# Shaping a minibinder against 8-oxo-dGTP diphosphatase

A tyrosine on a strand of 8-oxo-dGTP diphosphatase offers a binder both an aromatic ring to lean on and a hydroxyl for hydrogen bonding. Around it lie hydrophobic side chains, exposed backbone and glutamates. Our starting design is a helical minibinder of 94 residues. All structures and outcomes here are computed predictions, untested by experiment.

Target sequence: MIRNVAIIILYDNKKRILLQHRKEDAERLPGYWGFFGGGIDEGETPEEAVRRETKEELNYELGNPKLIMVQEFKGKHHDGTKYVFVEKYNPSKKLKLCEGQGMKWVLLNETKLLKIVDHDIEVLGYIKDKF

Starting binder: DEQLDRQVLRIIDRFLKALGASPEQRAKLRQRIIEDDNFTQDQKSRIAMAFHNALHRFRRSGDRDEARRILRDALRRILASSRSSRSRSSRSRR

Here is the predicted structure of the unmutated complex.
Amino acid sequence: MIRNVAIIILYDNKKRILLQHRKEDAERLPGYWGFFGGGIDEGETPEEAVRRETKEELNYELGNPKLIMVQEFKGKHHDGTKYVFVEKYNPSKKLKLCEGQGMKWVLLNETKLLKIVDHDIEVLGYIKDKF
Amino acid sequence: DEQLDRQVLRIIDRFLKALGASPEQRAKLRQRIIEDDNFTQDQKSRIAMAFHNALHRFRRSGDRDEARRILRDALRRILASSRSSRSRSSRSRR
Repeated sequence: MIRNVAIIILYDNKKRILLQHRKEDAERLPGYWGFFGGGIDEGETPEEAVRRETKEELNYELGNPKLIMVQEFKGKHHDGTKYVFVEKYNPSKKLKLCEGQGMKWVLLNETKLLKIVDHDIEVLGYIKDKF
Repeated sequence: DEQLDRQVLRIIDRFLKALGASPEQRAKLRQRIIEDDNFTQDQKSRIAMAFHNALHRFRRSGDRDEARRILRDALRRILASSRSSRSRSSRSRR
């Protein structure tokens, strides 16, 4: 099985990034932190997918998301690629969690204290040099 | 972005290695990406995905000609879409 995913890293002027937080009673990866995003649909480009997922999950319209990383991964059930987009959060636009467990703005330098989904640990290391 | 380009090239190289040698096609595609900085980030992401999907299909089917056809058709769409997008500036999805 192949799975291509697109994720979004929204960041603000306080060196925070927006993360999804799984509840402690979640069936998969309880209490873990990760990025918003999801699978790229058939016929969809990575940018189209990240715009759709961000709208679906956060009710947020991306302006000009920048692709900064293409990560190859091998999962238990899937090989795939992850397309990592960043955009500075525009505070004049409201965020609303529409799907998922929860969301929180987290200081970038405090992410090492969190239980991060394995694939996203590499992404966090990568973005430390980008903001 | 130099690092992004290396990531895309690595995916291309994995596909090329799995198929052995298609030296002319491989050289053309790699050199176009490396030497031509005109590819947009959208094109780079779509190219990376096309090569990754073709590699995955080949590893499951073993059908080299099918994988090449799938990749060729995807690349044609990527390159044609870029030209069409540029000449139709009123459509601003990209």

The binder's first helix lies along target residues Leu67 to Glu72, while its third crosses the tyrosine, Tyr83, and reaches Ile2. Every substitution is in the binder. Each candidate is made from, and compared with, the running best, initially the starting design.

## p.Gln41Val

What happens when a polar glutamine in the third helix becomes a branched valine?

Result: The candidate ranks far worse, with no reliable binding pose. Gln41 rests against target Lys66 and Leu67 and hydrogen-bonds to the backbone of Pro65 and Leu67. Valine's side chain cannot make those bonds, and its branching may fit poorly here.

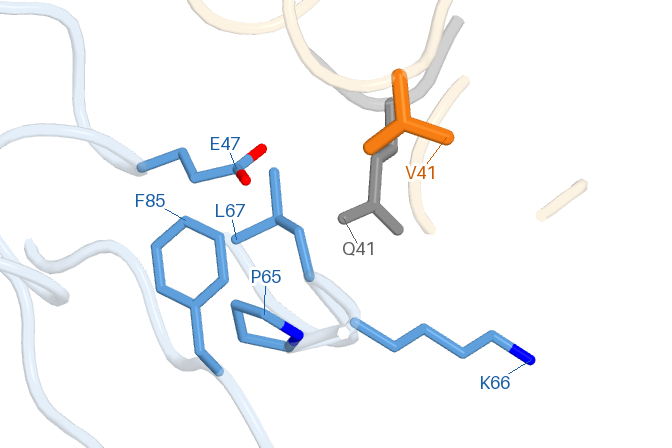
Binder p.Gln41Val near target Pro65, Lys66 and Leu67, with the old side chain gray, the new one orange and target residues blue. Each close-up shows one of several predicted models, with close polar atoms joined by dashes; the text counts only contacts that most of the models share.

## p.Gln7Met/p.Gln41Phe/p.Asn53Tyr

How do less polar side chains fare across the first and third helices?

Result: Predicted affinity falls sharply, and no convincing pose emerges. The original amides all hydrogen-bond to the target: Gln7 to the Val70 backbone, Gln41 to the Pro65 and Leu67 backbone, and Asn53 to Asn4. Losing them may be costly, but their individual effects cannot be separated.

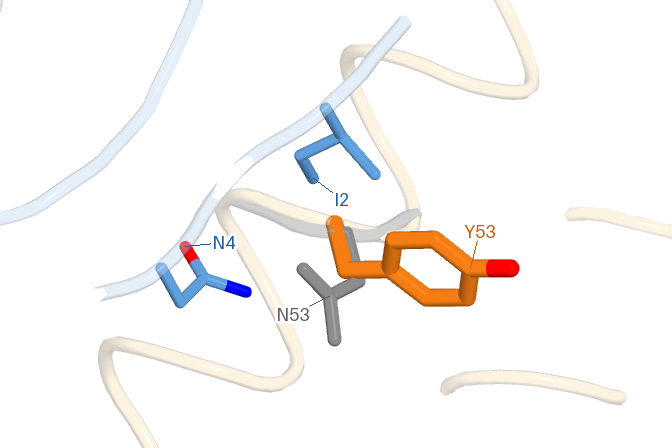
Binder p.Asn53Tyr, overlaid on the earlier pose, near target Ile2 and Asn4.

## p.Gln41Ala/p.Asp42Asn/p.His56Gln

What follows from trimming one side chain and introducing two amides in the third helix?

Result: This candidate ranks better and becomes the running best. Binder Asp42 sits near the like charge of target Glu47; neutral Asn42 hydrogen-bonds to that glutamate instead. It also takes over the Pro65 and Leu67 backbone bonds, while Ala41 only grazes Leu67. Gln56 still touches target Ile2 but lacks histidine's backbone bonds. Relieved repulsion plausibly helps, though no substitution is tested alone.

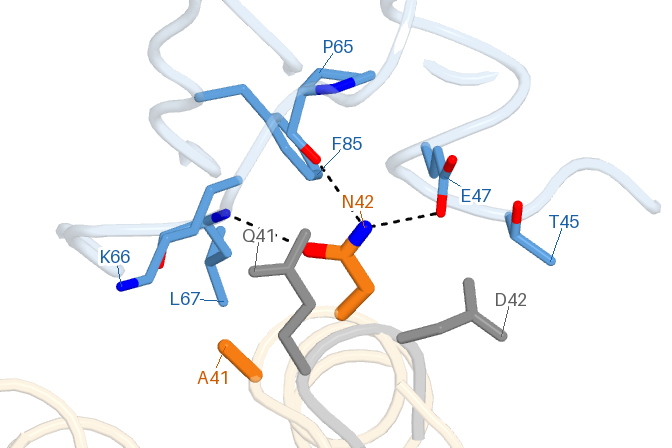
Binder p.Gln41Ala/p.Asp42Asn near target Glu47, Pro65 and Leu67.

## p.Arg10Ala/p.Ile11Asn/p.Arg14Val/p.Ser45Ile

What if the first helix trades two arginines and an isoleucine for shorter side chains, while a third-helix serine grows?

Result: The design ranks much worse and cannot be placed with confidence. Both arginine salt bridges to target Glu72 are removed, along with the isoleucine resting against it. Ile45 may also crowd the space serine occupies among target Pro46, Leu67 and Tyr83.

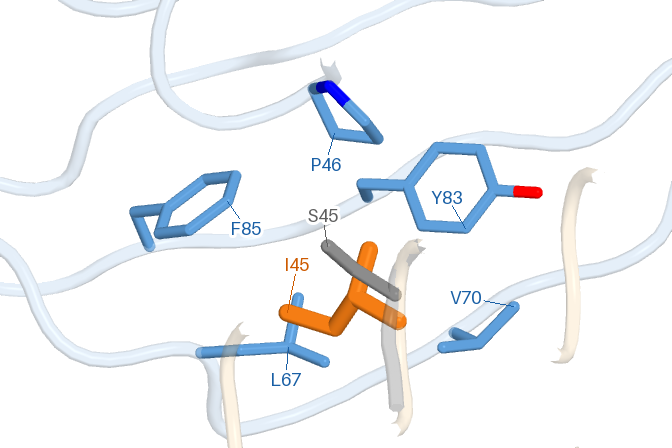
Binder p.Ser45Ile, overlaid on the earlier pose, near target Pro46, Leu67 and Tyr83.

## p.Ser85Arg

What does a positive charge in the fourth helix do?

Result: The ranking is essentially unchanged, and the running best stays. Neither side chain contacts the target consistently. Binder Arg10 loses its salt bridge to target Glu72 without evident cost.

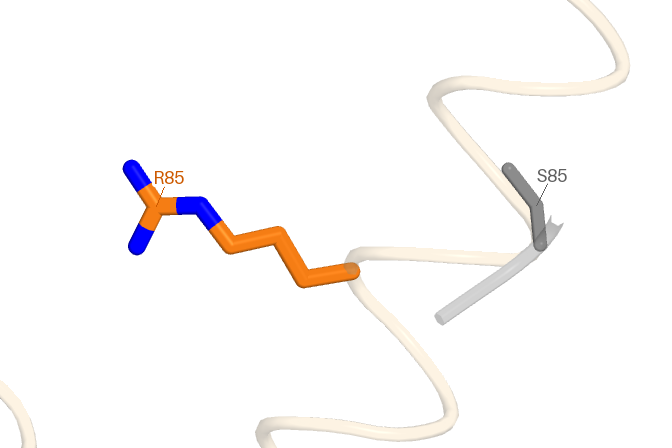
Binder p.Ser85Arg, with the old binder overlaid on the new pose and no target residue nearby.

## p.Gln7Leu/p.Arg14Tyr/p.Asn42Trp

How do a leucine and two aromatic rings compare with polar residues in the first and third helices?

Result: They are expected to reduce affinity greatly, leaving no dependable pose. Gone are Gln7's bond to the target Val70 backbone, Arg14's salt bridge to Glu72, and the amide linking position 42 to Glu47 and nearby backbone. Greater hydrophobic bulk probably cannot replace these polar pairings.

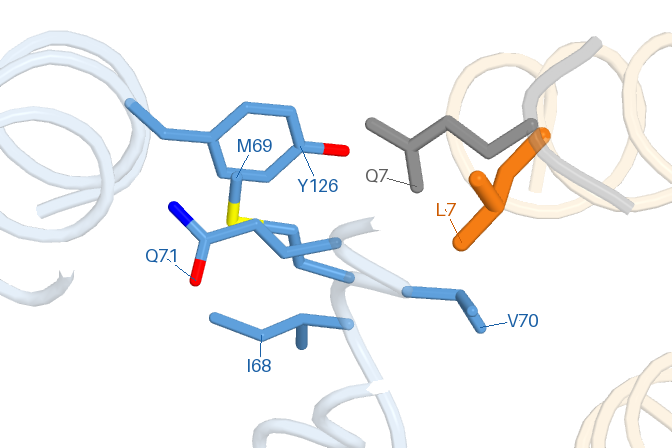
Binder p.Gln7Leu, overlaid on the earlier pose, near target Met69, Val70 and Tyr126.

## p.Met49His

What changes when a flexible methionine in the third helix becomes a polar ring?

Result: The candidate ranks far worse. Like methionine, His49 nestles against target Asn4, Ile40, Pro46 and Tyr83, with its backbone hydrogen-bonded to Tyr83. Nearby, binder His52 leaves target Gly80 and bonds to Asn4, while binder Asn53 loses its Asn4 bond. These shifts do not clearly explain so large a drop.

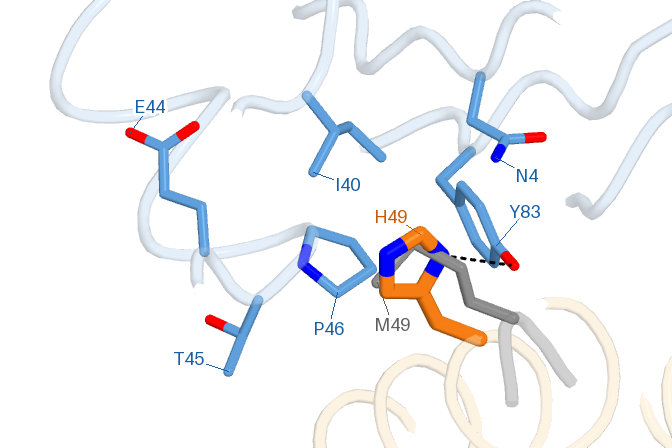
Binder p.Met49His among target Asn4, Ile40, Pro46 and Tyr83.

## p.Gln3Lys/p.Ile11Leu/p.Ala41Val/p.Asn42Gly

How does the design respond to two changes in the first helix and two in the third?

Result: A steep loss of affinity is predicted, with no trustworthy pose. Gly42 has no side chain for asparagine's hydrogen bonds, and Lys3 puts a positive charge where glutamine bonds to target Lys130. Val41 recurs, while Leu11 reshapes a residue touching target Glu72. Any of these could contribute.

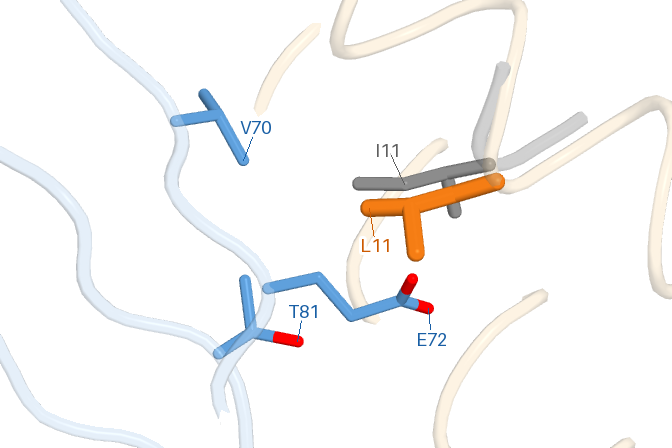
Binder p.Ile11Leu near target Val70, Glu72 and Thr81.

## p.Asp37Pro

What is the effect of proline in the loop before the third helix?

Result: The ranking is far worse. Neither residue has a lasting target contact, yet binder Asn42 loses its bond to target Glu47, and binder Gln3 its bond to Lys130. Proline's restricted backbone may alter how the helices are presented.

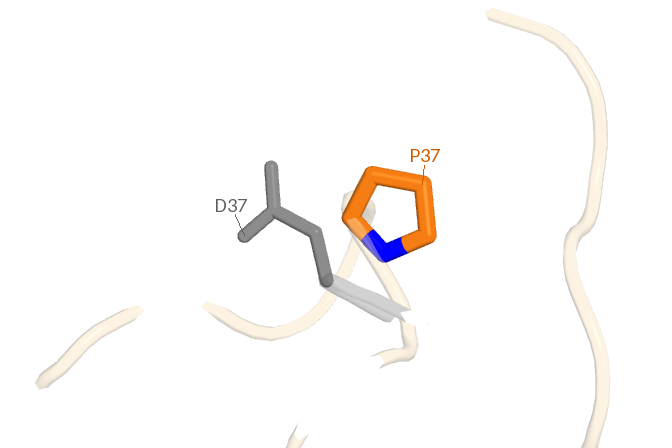
Binder p.Asp37Pro, with no target residue close enough to draw.

## p.Thr40Asp/p.Ser45Gly/p.Met49His/p.His52Asn

What if His49 arrives with two smaller neighbours in the third helix and an aspartate in the preceding loop?

Result: The combination is expected to enhance affinity and becomes the running best. Asn52 hydrogen-bonds to target Asn4 and Thr81, replacing histidine's contacts along Asp79 to Thr81. His49 keeps methionine's partners, Gly45 only brushes serine's, and Asp40 makes no consistent contact. Binder Ala41 settles against target Leu67, although binder Asn53 and Arg59 lose their links to Asn4 and Asp79. Since His49 alone ranks far worse, its value appears to depend on the accompanying substitutions, perhaps because smaller neighbours let the helix reseat.

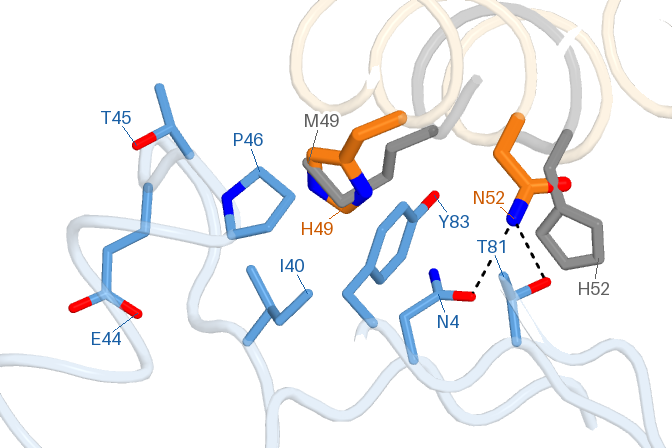
Binder p.Met49His/p.His52Asn near target Asn4, Thr81 and Tyr83.

## p.Leu4Tyr/p.Gln7Glu/p.Ile11Leu

How does the first helix fare with a ring, an acid and a differently branched side chain?

Result: It ranks worse. Tyr4 adds target Ile68 to leucine's partners, Leu67 and Met69. Glu7 keeps the Val70 backbone bond but loses Met69, while Leu11 still touches Glu72. Binder Ala41 and Arg46 lose their packing on target Leu67 and Thr45, suggesting a shifted fit that new hydrogen bonds elsewhere do not offset.

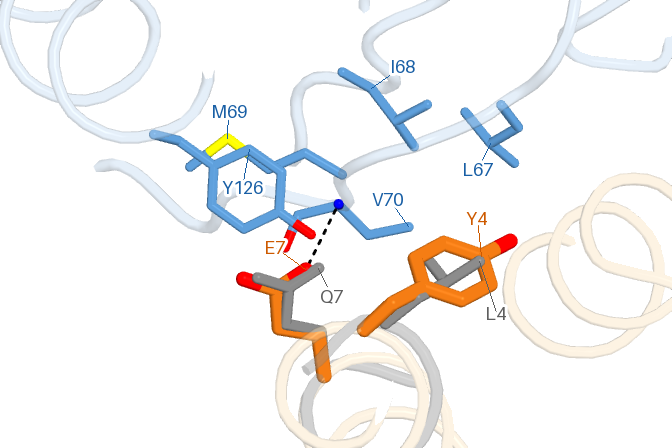
Binder p.Leu4Tyr/p.Gln7Glu near target Leu67, Ile68, Met69 and Val70.

## p.Arg10Ala/p.Arg14His/p.Gly45Ala/p.Arg46Leu

What comes of replacing three arginines across the two helices and adding a methyl group at position 45?

Result: Affinity is expected to fall. Ala10 hardly reaches target Glu72, and His14 offers it a hydrogen bond in place of a salt bridge. Leu46 keeps target Thr45 but loses the Glu47 bridge, while Ala45 rests on Leu67. Weaker charge pairing at Glu72 is one plausible cause.

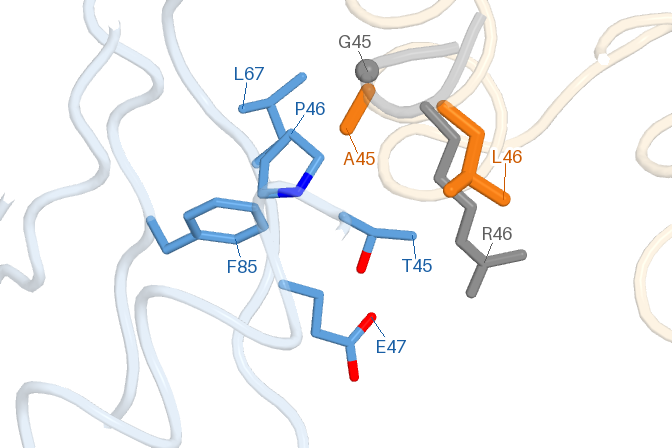
Binder p.Gly45Ala/p.Arg46Leu near target Thr45, Glu47 and Leu67.

## p.Arg46Lys

How does lysine compare with arginine in the third helix?

Result: The two rank about equally, so arginine stays. Lys46 retains the contact with target Thr45 but drops the salt bridge to Glu47, suggesting that this bridge adds little overall.

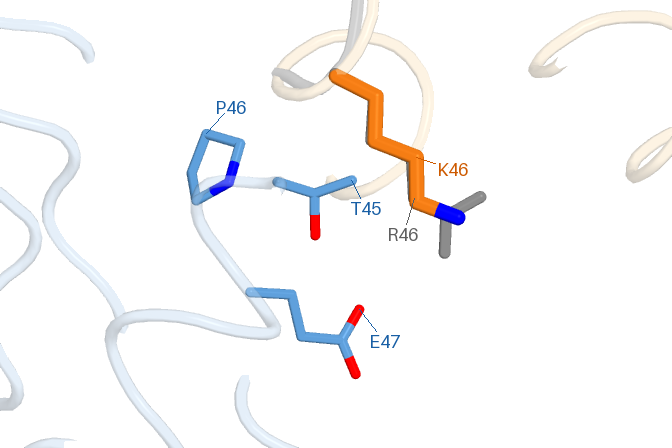
Binder p.Arg46Lys beside target Thr45, Pro46 and Glu47.

## p.Arg14Lys/p.Gln43Glu/p.Gln56Arg

What does a lysine in the first helix do alongside two new charges in the third?

Result: Predicted affinity holds level, and the substitutions are not kept. Lys14 preserves the bridge to target Glu72, and Glu43 finds no regular partner. Arg56 exchanges packing on target Ile2 for a bridge to target Glu42, while binder Asn52 switches a bond from Asn4 to Tyr83. These trades may cancel.

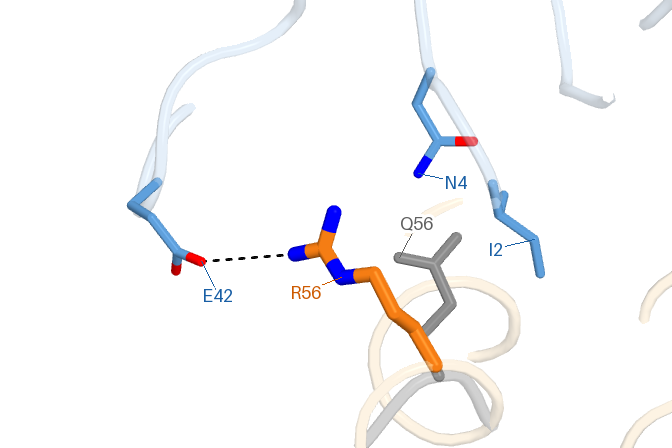
Binder p.Gln56Arg near target Ile2, Asn4 and Glu42.

## p.Asp1Glu/p.Leu4Tyr/p.Arg10Glu/p.Ala41Pro

What if a longer terminal acid, a first-helix ring and charge reversal, and a third-helix proline come together?

Result: The candidate ranks far worse. Glu1 loses aspartate's bridge to target Lys130, and Glu10, now sharing the charge of target Glu72, disengages. Pro41 touches target Lys66 instead of Leu67. Tyr4 spreads over Leu67 to Val70 as binder Gln7 loses Met69. Repulsion and crowding may both contribute.

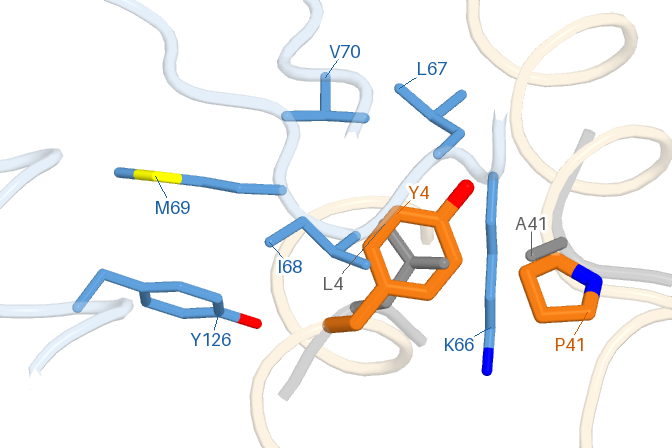
Binder p.Leu4Tyr/p.Ala41Pro beside target Lys66 to Val70.

## p.Arg46Ala

What happens when a long, charged side chain in the third helix shrinks to a methyl group?

Result: This substitution ranks better and joins the running best. Ala46 still rests on target Thr45, while the Glu47 bridge disappears, as does binder Gln3's bond to target Lys130. The contacts alone do not explain the gain. Alanine favors helices and has little flexibility to lose on binding, which may matter.

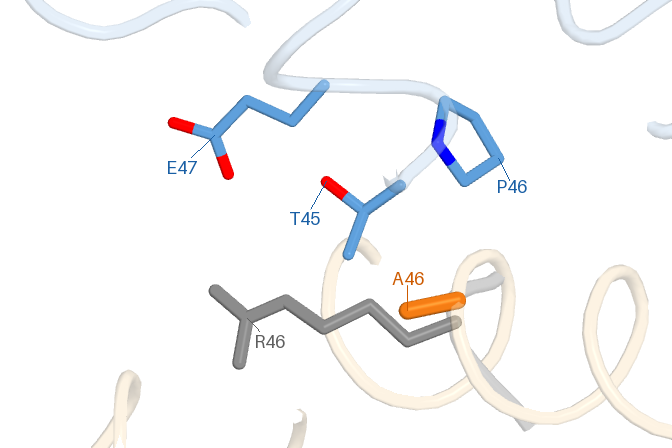
Binder p.Arg46Ala beside target Thr45, Pro46 and Glu47.

## p.Asp1Met/p.Leu4Asn/p.Gln7Arg/p.Arg10Val

How does redistributing polarity along the binder's first ten residues work out?

Result: It is expected to reduce affinity. Asn4 of the binder keeps target Met69 and bonds to the Val70 backbone, but gives up Leu67. Arg7 loses glutamine's backbone bond and Met69 contact, Val10 forfeits the Glu72 bridge, and Met1 only skims Tyr126. The first helix seems less well seated, despite a new bridge from binder Arg57 to target Glu42.

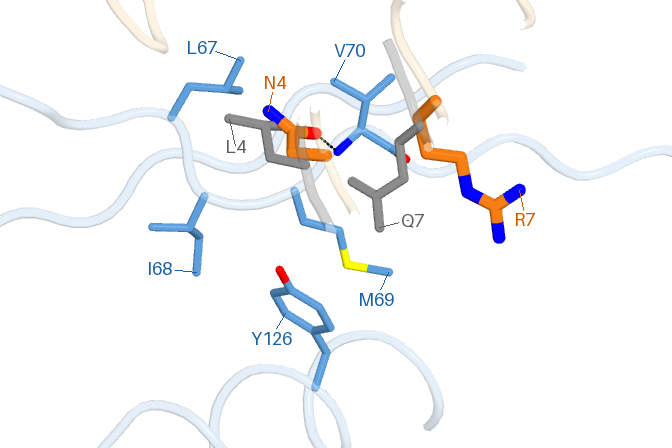
Binder p.Leu4Asn/p.Gln7Arg near target Leu67, Met69 and Val70.

## p.Leu4Trp

How does the largest aromatic side chain compare with leucine in the first helix?

Result: Tryptophan ranks far worse. It keeps target Leu67 and Met69 and adds Ile68, but binder Gln7 loses Met69. That loss also accompanies both Tyr4 candidates, suggesting that a large ring here displaces its neighbour.

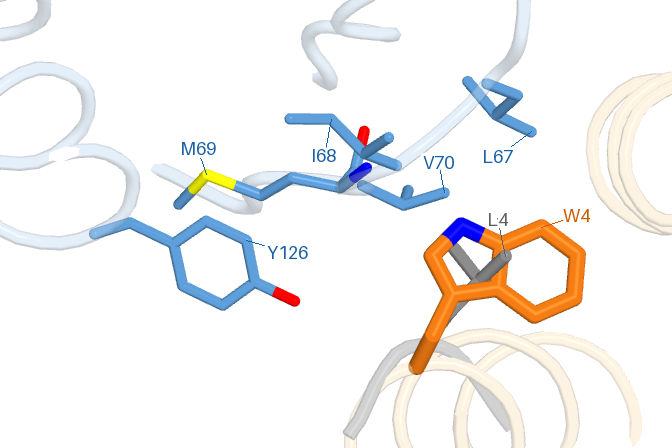
Binder p.Leu4Trp near target Leu67, Ile68 and Met69.

## What this target wants from a binder

The overall best carries p.Thr40Asp/p.Gln41Ala/p.Asp42Asn/p.Ser45Gly/p.Arg46Ala/p.Met49His/p.His52Asn/p.His56Gln. It ranks far better than the start, with a confidently predicted interface.

Final binder: DEQLDRQVLRIIDRFLKALGASPEQRAKLRQRIIEDDNFDANQKGAIAHAFNNALQRFRRSGDRDEARRILRDALRRILASSRSSRSRSSRSRR

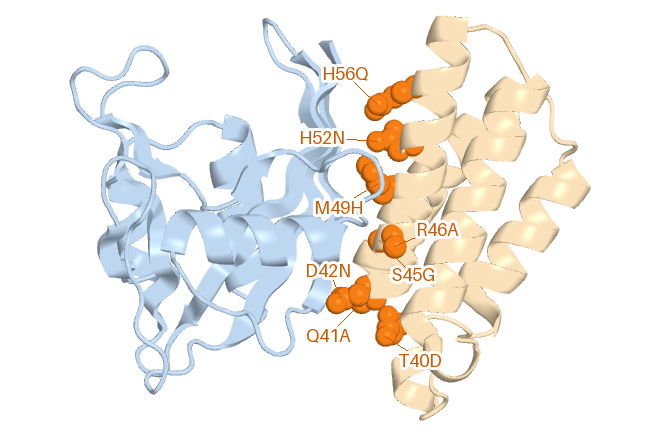
The final complex, with the target pale blue, the binder pale orange and substituted side chains as orange spheres.

In the first helix, the predictions favor leucine at position 4 against target Leu67 and Met69, and glutamine at 7 for the Val70 backbone. Binder Gln3 rests on target Tyr126, and Ile11 on Val70 and Glu72. Positive side chains at 10 and 14 suit Glu72, although the evidence comes from combined substitutions.

In the third helix, they favor a neutral amide at 42 for target Glu47 and the Pro65 and Leu67 backbone, with small residues at 41, 45 and 46. Binder His49 covers target Ile40, Pro46 and Tyr83, but is favored only together with Asp40, Gly45 and Asn52. Amides at 52 and 56 hydrogen-bond to target Asn4, with the first also reaching Thr81 and the second resting on Ile2.

The predictions argue against large rings at binder position 4, valine at 41, proline at 37 and, more tentatively, acids facing target Glu47 or Glu72. They favor a close fit that keeps the backbone hydrogen bonds over extra bulk or extra salt bridges.